# Tuning a minibinder against an alcohol dehydrogenase domain protein

The target is an alcohol dehydrogenase catalytic domain-containing protein from Actinomycetes.

Target sequence: MRAVRNSDQGILVTEVDELNGPGVRLSVASVGICGTDVNFAAGGVQGYTYGHEFAGTAADGRSYAVEPTVHCGECGQCRAGHVQRCGAAEQGTLGIFRDGGMCDAMTVPESMLVRLPTGLDVRDACLVEPASVAGHGVRSAALETGERVAVVGGGSVGLLAAAAARQRGFEVDVEVRHRHQRIAAERLEAGTAAGAYDVVIDAAGSEAGLTRCAELARPGGRVVLLGVYQHTVPIPGIVSLLRTRI

Starting binder sequence: DIEKIMKEAKEDAEEAIKNKDPKMLAKAYDKMVDELDEKKKDYNPAQIRFIKGIYFLWFILKWFS

The predicted pose of the binder on its target:
């Protein structure tokens, strides 16, 4: 089968054997790319198939999004619903130092599958993971009528955060770096970030992005952090003070 | 149960979309989240998080389609 892996020559489509094991075989229909994948690829990280945001269809025609956190489904923690406390869950995430879903097919344990409702296209369902981050983050931001909102970052999380704010009836501006991201932001009726904002949503996951959030936030404004950074990024002086308040 | 929460959330969202009312849609999402959070004691928290993501995504795609 085809799989997307990194190499000394960069990211390549590579022929690999299917891994057989217990679980449900999915024909992979969609896979997401996030900033972590881009950074790892640029850093030469190899030895596994990429993709931790993916969805597929089983042989019976049922479609699933995949929870990529590895867990056994059988221990006391898993049976009590605490998969993040499973010993196996601490060993990794599918598509991060472990074979993931950027491939033609993957066998996934049933405990890691979440069935898609009728009407959600499996080709969009790779967005489920970034959607959970964005939906939670914007809800937790507690936006109030009259607040000016900006989003920094035009990847999946950033665009979904902008969509969440728009869906709640807020005007939102988005700062993006690429033309395709600008086109997507325009489909959400989101403007270009300019001026000062009451709420700035950081969806970039970089030192430059966090610095930009601090520049866009008005005095007394707030920055809402989304997602997980790979490591602590050095931040200019005033931005460091903002991290201690968040 | 969770299936009942999800059915009601879908119906509430479809009504909000029909009325083109973003506040109604936000209330439908927030109600679903609150009800699912009450189930975390009885269900897998990671699956609950994913279910919220699935239905949020469904709401967004329907809203902007």
């Amino acid at each position: 089968m085809r799989a997307v892996r990194n190499s000394d020559q960069g990211i390549l489509v590579t022929e690999v054997d299917e891994l057989n094991g217990p679980g449900v075989r999915l024909s992979v229909a969609s896979v997401g790319i996030c900033g972590t994948d881009v950074n790892f690829a640029a850093g030469g990280v190899q030895g596994y198939t990429y993709g931790h945001e993916f969805a597929g269809t089983a042989a019976d025609g049922r479609s699933y999004a995949v929870e990529p956190t590895v867990h056994c489904g059988e221990c006391g923690q898993c049976r009590a619903g605490h998969v993040q406390r499973c010993g196996a869950a601490e060993q990794g995430t599918l598509g991060i130092f472990r074979d993931g879903g950027m491939c033609d097919a993957m066998t996934v344990p049933e405990s890691m599958l979440v069935r898609l409702p009728t009407g959600l296209d499996v080709r969009d369902a790779c967005l489920v993971e970034p959607a959970s981050v964005a939906g939670h983050g914007v809800r937790s931001a507690a936006l109030e009528t009259g607040e000016r909102v900006a989003v920094v970052g035009g990847g999946s999380v950033g665009l979904l955060a902008a969509a969440a704010a728009r869906q709640r009836g807020f005007e939102v501006d988005v700062e993006v770096r690429h033309r395709h991201q600008r086109i997507a932001a325009e489909r959400l009726e989101a403007g270009t970030a300019a001026g000062a904002y009451d709420v700035v949503i950081d969806a970039a996951g970089s030192e430059a992005g966090l610095t930009r959030c601090a520049e866009l936030a008005r005095p007394g404004g707030r920055v809402v952090l989304l997602g997980v950074y790979q490591h602590t990024v050095p931040i200019p002086g005033i931005v460091s003070l903002l991290r201690t308040r968040i | 149960d969770i299936e009942k929460i999800m059915k009601e959330a879908k119906e509430d969202a479809e009504e909000a979309i029909k009325n083109k009312d973003p506040k109604m849609l936000a209330k439908a999402y927030d109600k679903m989240v609150d009800e699912l959070d009450e189930k975390k004691k009885d269900y897998n928290p990671a699956q609950i998080r994913f279910i919220k993501g699935i239905y949020f995504l469904w709401f967004i795609l329907k809203w902007f389609s």

All structures and binding outcomes here are computed predictions, untested by experiment.

## The binder's third helix and its neighbors

Q: The binder's Arg49 forms salt bridges with target Glu67 and Glu129, its Leu57 meets target Leu120, Leu127 and Val128, and its Phe64 rests on target Ala163, Arg166 and Leu188. Suppose R49L/L57F/F64V were present. Would binding be poorer?

A: Yes, far poorer in the prediction. No reliable bound arrangement emerges, so the swaps cannot be judged separately. The starting design remains the parent sequence, the best so far, on which each trial builds.

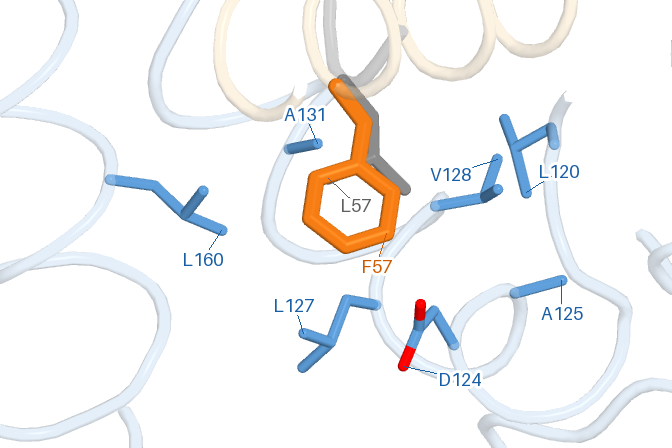
L57F beside target Leu120, Leu127 and Val128, with the old side chain gray, the new one orange and target residues blue. These views use one predicted model apiece and draw its polar contacts as dashes; some don't hold up in repeat predictions, and the text doesn't count them.

Q: Binder Val33 lies against target Arg139. How does V33S/R49K/F64D, which also revisits Arg49 and Phe64, rate as a modification?

A: Very harmful, the prediction says. Ser33 hydrogen-bonds to target Arg139, but Lys49 loses the salt bridges and Asp64 only grazes target Leu188. Those losses plausibly outweigh the new bond.

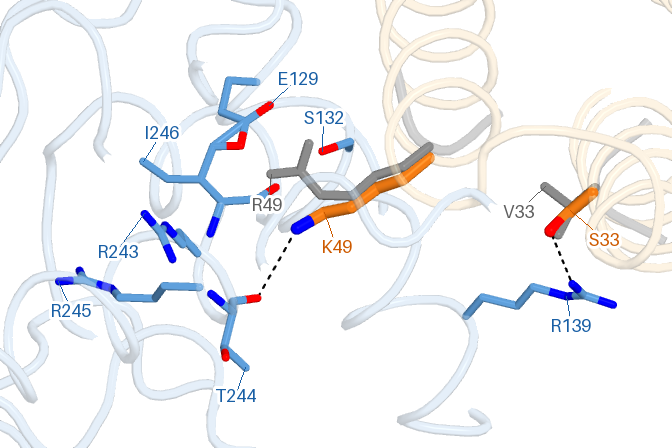
R49K and V33S with target Glu129, Ser132 and Arg139.

Q: Binder Leu25 touches target Gln167, Ala26 touches target Arg168, and Tyr43 skims target Gly81. Does L25P/A26L/Y43K outperform the parent sequence?

A: No, it is predicted to underperform. Leu26 reaches target Gln167 and Arg168, but Pro25 makes no lasting contact, and binder Pro22, Ile60 and Phe64 lose some packing. Proline may distort the second helix.

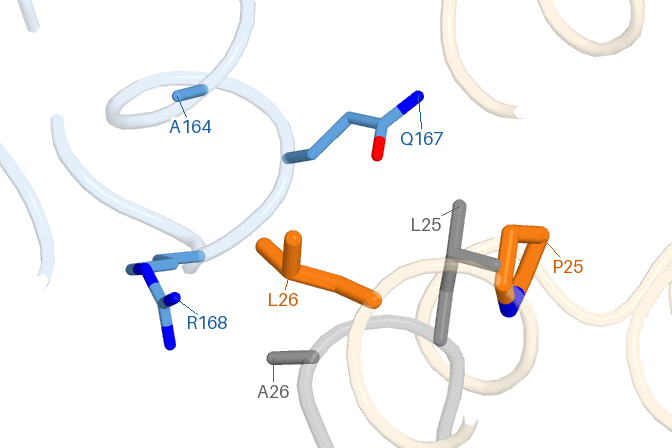
A26L and L25P beside target Gln167 and Arg168.

Q: Binder Phe50 nestles among target residues including Val66, Val114 and Val128, while Ile54 covers target Val114, Leu116, Pro117 and Val128. Suppose both change along with Leu25, giving L25E/F50A/I54K. Would binding suffer?

A: Yes, severely, by prediction. The binder finds no convincing placement. Shrinking one hydrophobic side chain and charging another probably leaves this nonpolar patch poorly matched.

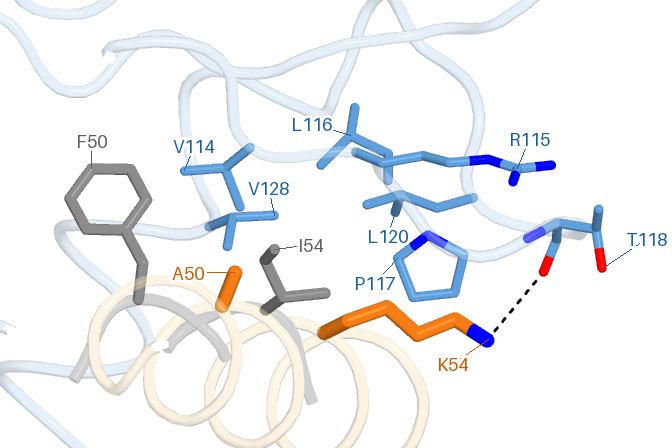
I54K and F50A near target Val114, Leu116 and Val128.

Q: Binder Tyr55 leans on target Pro117. How does L25S/Y55I/F64E rate, changing it together with Leu25 and Phe64?

A: It is expected to harm binding. Ser25 hydrogen-bonds to target Gln167, but Ile55 has no steady partner and Glu64 keeps only target Leu188. Lost aromatic packing may matter more than the contacts gained elsewhere.

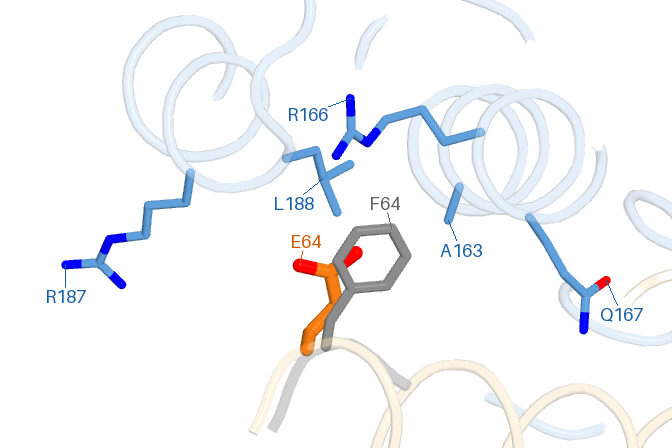
F64E with target Ala163, Arg166 and Leu188.

## The charged surface and the binder's second helix

Q: Binder Pro22, in the second helix, sits against target Gly169. Does P22K/R49K/Y55L, also replacing the bridging Arg49 and the Tyr55 ring, outperform the parent sequence?

A: No, its modelled binding is weaker. Lys22 brings positive charge near target Arg166, Lys49 bridges to target Glu129 but not Glu67, and Leu55 loses target Pro117. Any of these could contribute.

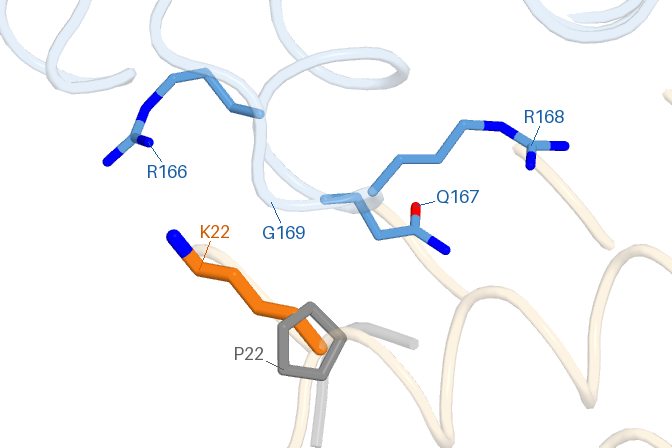
P22K beside target Arg166, Gln167 and Gly169.

Q: Binder Asp30 pairs with target Arg139 and Arg168, Pro45 brushes target Gly81 and His82, and Tyr55 meets target Pro117. Would D30L/P45R/Y55R make a poorer binder?

A: Yes, a much poorer one is predicted. The model offers no dependable complex. Removing an acid from between two arginines while adding positive charge is a plausible cause.

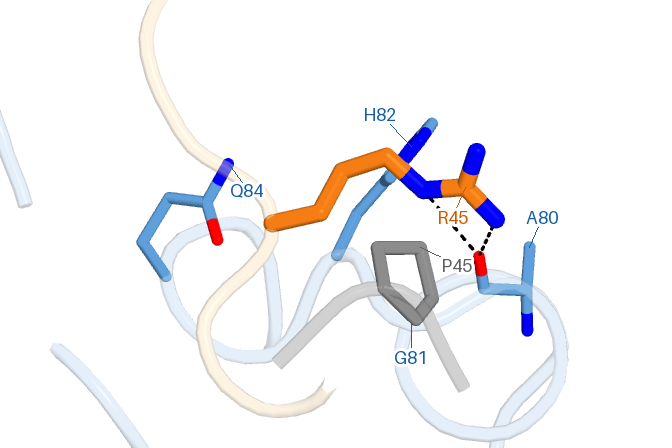
P45R near target Gly81 and His82.

Q: Binder Ala26 touches target Arg168, Ala46 touches target Glu67, and Gly53 lies just within reach of target Val128, Ala131 and Ser132. How does A26D/A46N/G53V rate?

A: Strongly harmful, as computed. Asn46 meets target Val83, Val53 presses on the residues glycine only skimmed, and Asp26 makes scant contact. Binder Asp30 loses its bridge to target Arg168, suggesting that added bulk displaces the helices.

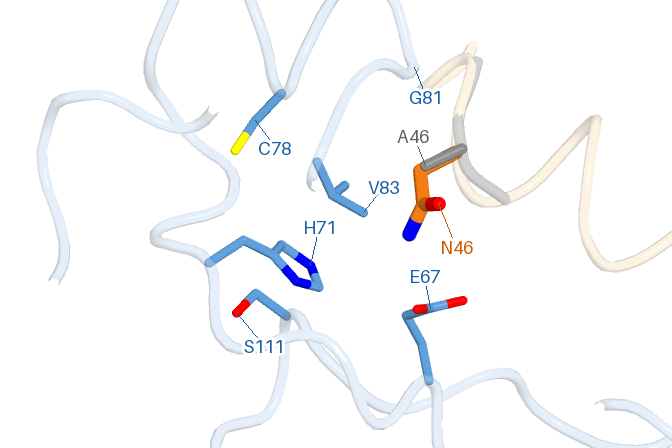
A46N, with the old binder laid onto the new pose, near target Glu67 and Val83.

Q: Binder Phe56 covers target Ala131, Gly135 and Ala164, one turn beyond Gly53. Does P22N/G53W/F56V outperform the parent sequence?

A: No, it falls far behind in predicted binding. Asn22 hydrogen-bonds to the target backbone at Arg166 and Gln167, and Trp53 to target Ser132. However, Val56 hardly reaches the surface and binder Phe50 loses target Val128, so the tryptophan may prop the helix away.

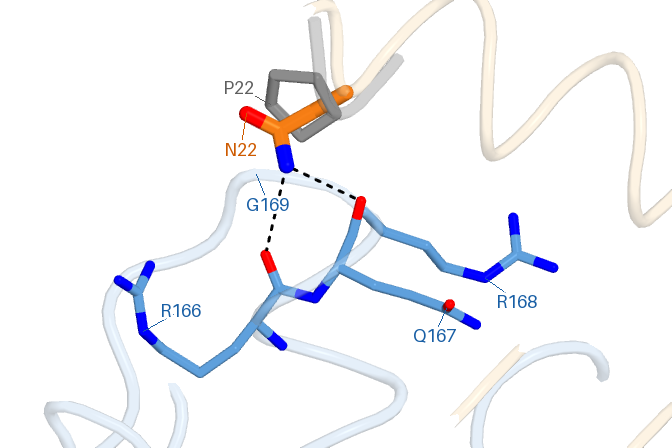
P22N alongside target Arg166, Gln167, Arg168 and Gly169.

Q: Binder Pro22, Leu25 and Tyr43 lie by target Gly169, Gln167 and Gly81, respectively. Suppose P22Y/L25Q/Y43K were present. Would binding be poorer?

A: No, it is predicted to be about as good as before. Tyr22 spreads over target Arg166, Gln167 and Gly169, Gln25 retains target Gln167, and Lys43 stays marginal. These positions seem to allow some variety, but the swaps are not kept.

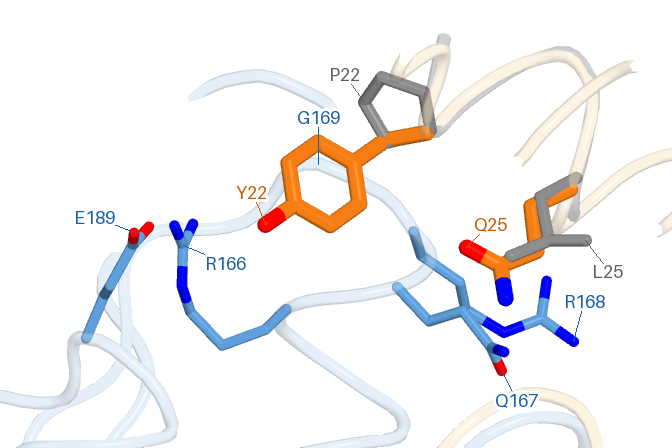
P22Y and L25Q with target Arg166, Gln167 and Gly169.

## The surface around target Glu129 and Ser132

Q: Binder Phe50 and Phe56 rest on largely nonpolar target surface, with Gly53 between them. How does F50Q/G53F/F56L rate?

A: Very damaging to predicted binding. No trustworthy pose is available to explain why. A polar residue at 50 and crowding at 53 are reasonable suspects, though no swap is isolated.

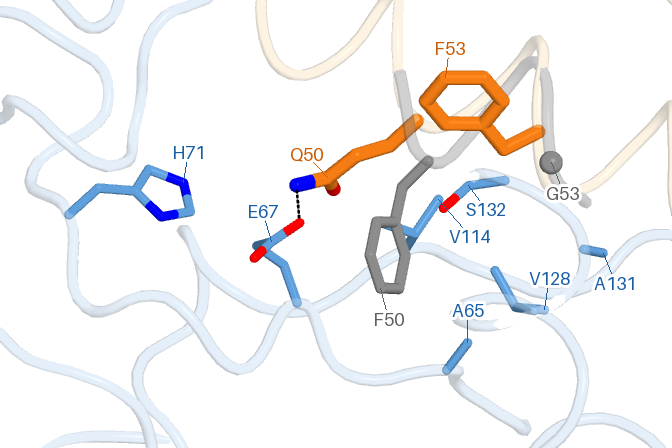
F50Q and G53F among target Val114, Val128, Ala131 and Ser132.

Q: Binder Met24 has no stable target contact, Val33 touches target Arg139, and Arg49 pairs with target Glu67 and Glu129. Does M24K/V33A/R49W outperform the parent sequence?

A: Yes, it is predicted to outperform, and it becomes the parent sequence. Trp49 lies against target Ser132, Val133, His136 and Val239, and its backbone hydrogen-bonds to that serine. Ala33 retains target Arg139, while Lys24 stays free. New packing may offset the lost salt bridges, or the smaller residue at 33 may help.

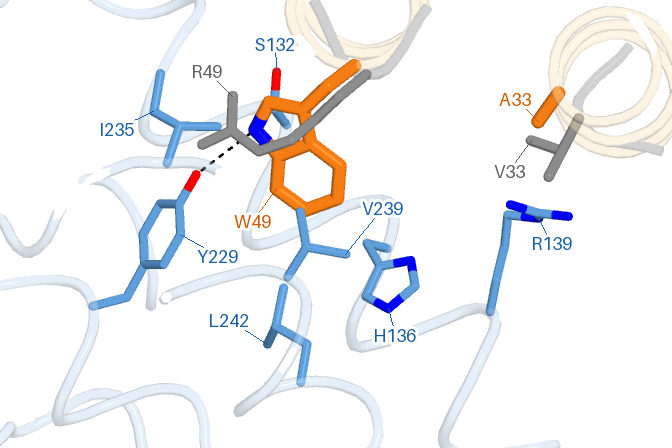
R49W and V33A with target Ser132, His136, Arg139 and Val239.

Q: Binder Trp49 and Gly53 now both hydrogen-bond to target Ser132 through their backbones, and Phe50 holds its original patch. Would W49F/F50Y/G53Y make a poorer binder?

A: Yes, far poorer, as modelled. Phe49 keeps only target Ser132, Tyr50 loses target Ala65 and Glu129, and Tyr53 meets target Ala131, Ser132 and Gly135. A ring replacing glycine may again prevent close approach.

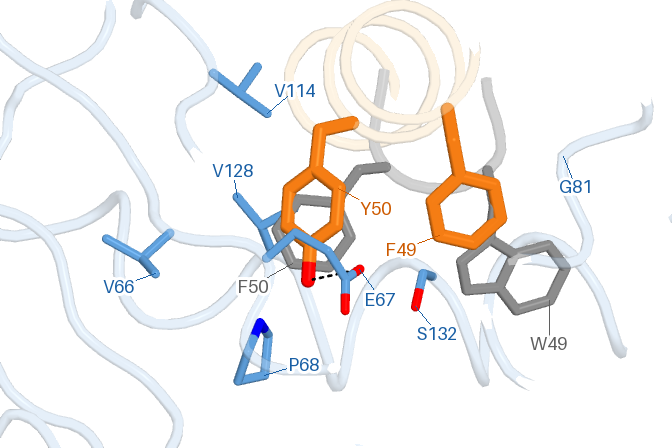
F50Y and W49F near target Val66, Glu67, Val114 and Ser132.

Q: Binder Pro22 now touches target Gln167, while Phe56 contacts target Ala131, Ala134, Gly135, Leu160 and Ala164. How does P22L/F56W rate?

A: It is expected to be very harmful. Leu22 keeps target Gln167, but Trp56 loses target Ala134 and Leu160, and binder Gly53 loses its hydrogen bond. Tryptophan is probably too large to settle here.

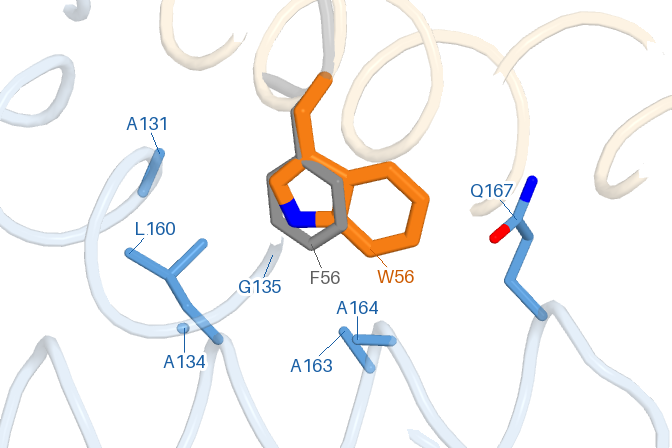
F56W amid target Ala131, Gly135, Leu160 and Ala164.

Q: K24M/W49R/F56L restores binder Met24 and Arg49, giving up the Trp49 packing, and trims Phe56 where it faces target Ala131 and Ala164. Does it outperform the parent sequence?

A: Yes, predicted binding improves, and this becomes the parent sequence. Arg49 regains its salt bridges and hydrogen-bonds to target Ser132, while Leu56 retains both target alanines. Only V33A/F56L now separates the design from the start, so the gain needs neither Lys24 nor Trp49. The earlier setback with F56L probably reflects its companion swaps.

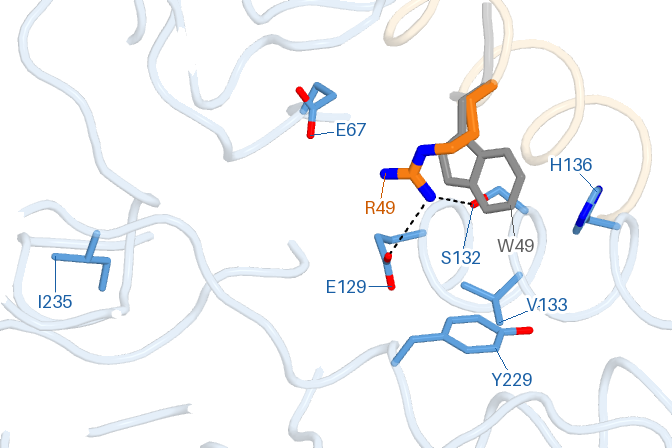
W49R with target Glu67, Glu129 and Ser132.

## Along the binder's contact face

Q: Binder Tyr29 touches target Arg139, Phe50 sits by target Val66, Val114 and Val128, and Leu57 meets target Leu120 and Leu127. Suppose Y29Q/F50Y/L57P were present. Would binding be poorer?

A: Yes, the predicted loss is large. The model cannot place the binder with confidence. Proline may break the third helix, although the other swaps could also hurt.

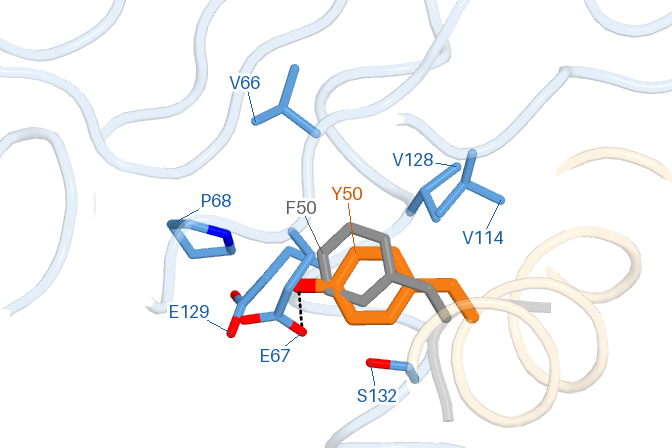
F50Y among target Val66, Glu67, Val114 and Val128.

Q: Binder Asp30 bridges target Arg139 and Arg168, Arg49 bridges target Glu67 and Glu129, and Phe64 covers target Ala163, Arg166 and Leu188. How does D30E/R49P/F64S rate?

A: Very harmful, by prediction. Glu30 preserves its bridges, but Pro49 merely contacts target Ile246 and Ser64 disengages. The likely costs are these lost anchors and a proline in the helix.

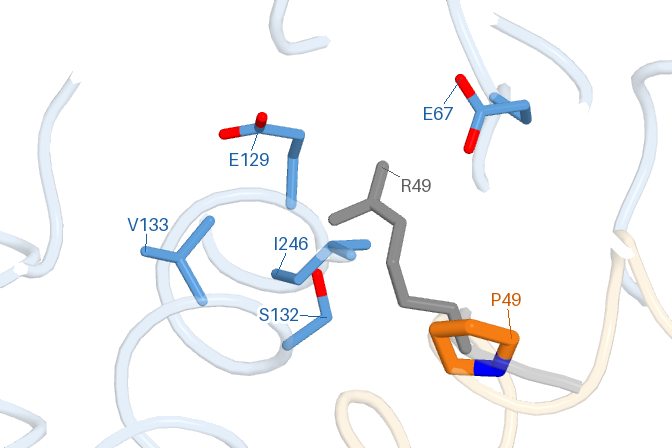
R49P with target Glu67, Glu129 and Ile246.

Q: Binder Pro22 rests on target Arg168 and Gly169, and Phe50 on target Ala65, Val66, Glu67, Val114, Val128 and Glu129. Does P22D/F50L outperform the parent sequence?

A: Yes, it is computed to bind better, and both swaps are kept. Asp22 holds the proline's contacts. Leu50 gives up target Ala65 and Val128, while binder Asn44 and Gln47 gain hydrogen bonds to the target backbone at Ser111 and Glu110, respectively. A smaller hydrophobe may let this region settle, and an acid may suit the target's nearby arginines, but neither swap is tested alone.

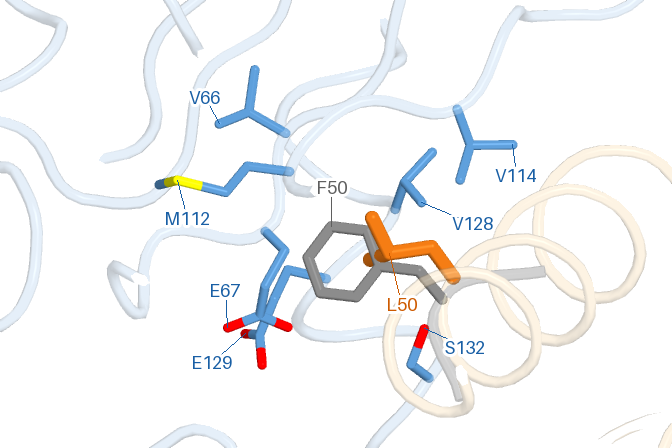
F50L beside target Val66, Glu67, Val114 and Glu129.

## The whole interface

The best design carries P22D/V33A/F50L/F56L. It is predicted to bind far better than the start, with a confidently modelled interface.

Final binder sequence: DIEKIMKEAKEDAEEAIKNKDDKMLAKAYDKMADELDEKKKDYNPAQIRLIKGIYLLWFILKWFS

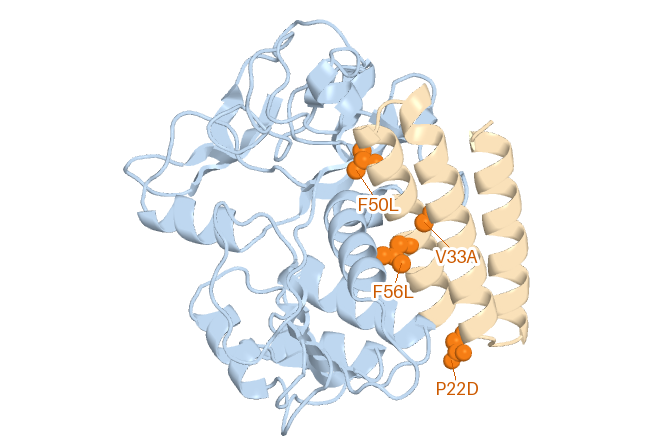
The final complex, with the target pale blue, the binder pale orange and side chains that differ from the start as orange spheres.

Every trial combines swaps, so preferences at single positions are inferences. The predictions favor a hydrophobic face on the binder's third helix: Leu50 and Ile54 by target Val114, Leu56 by target Ala131 and Ala164, Leu57 by target Leu120 and Leu127, and Phe64 by target Leu188. Fit appears to count for more than size, with leucine sufficient at 50 and 56 and glycine preferred at 53.

Around that face, they favor complementary charges: binder Asp30 and Asp34 against target Arg139, with a small Ala33 alongside, and binder Arg49 against target Glu67 and Glu129. Tryptophan is a workable alternative at 49, and binder positions 22, 25 and 43 allow some variation.

The predictions argue against bulk at binder position 53, tryptophan at 56, alanine or polar groups at 50, charge at 54, small or acidic replacements for Phe64, and new prolines within the contacting helices.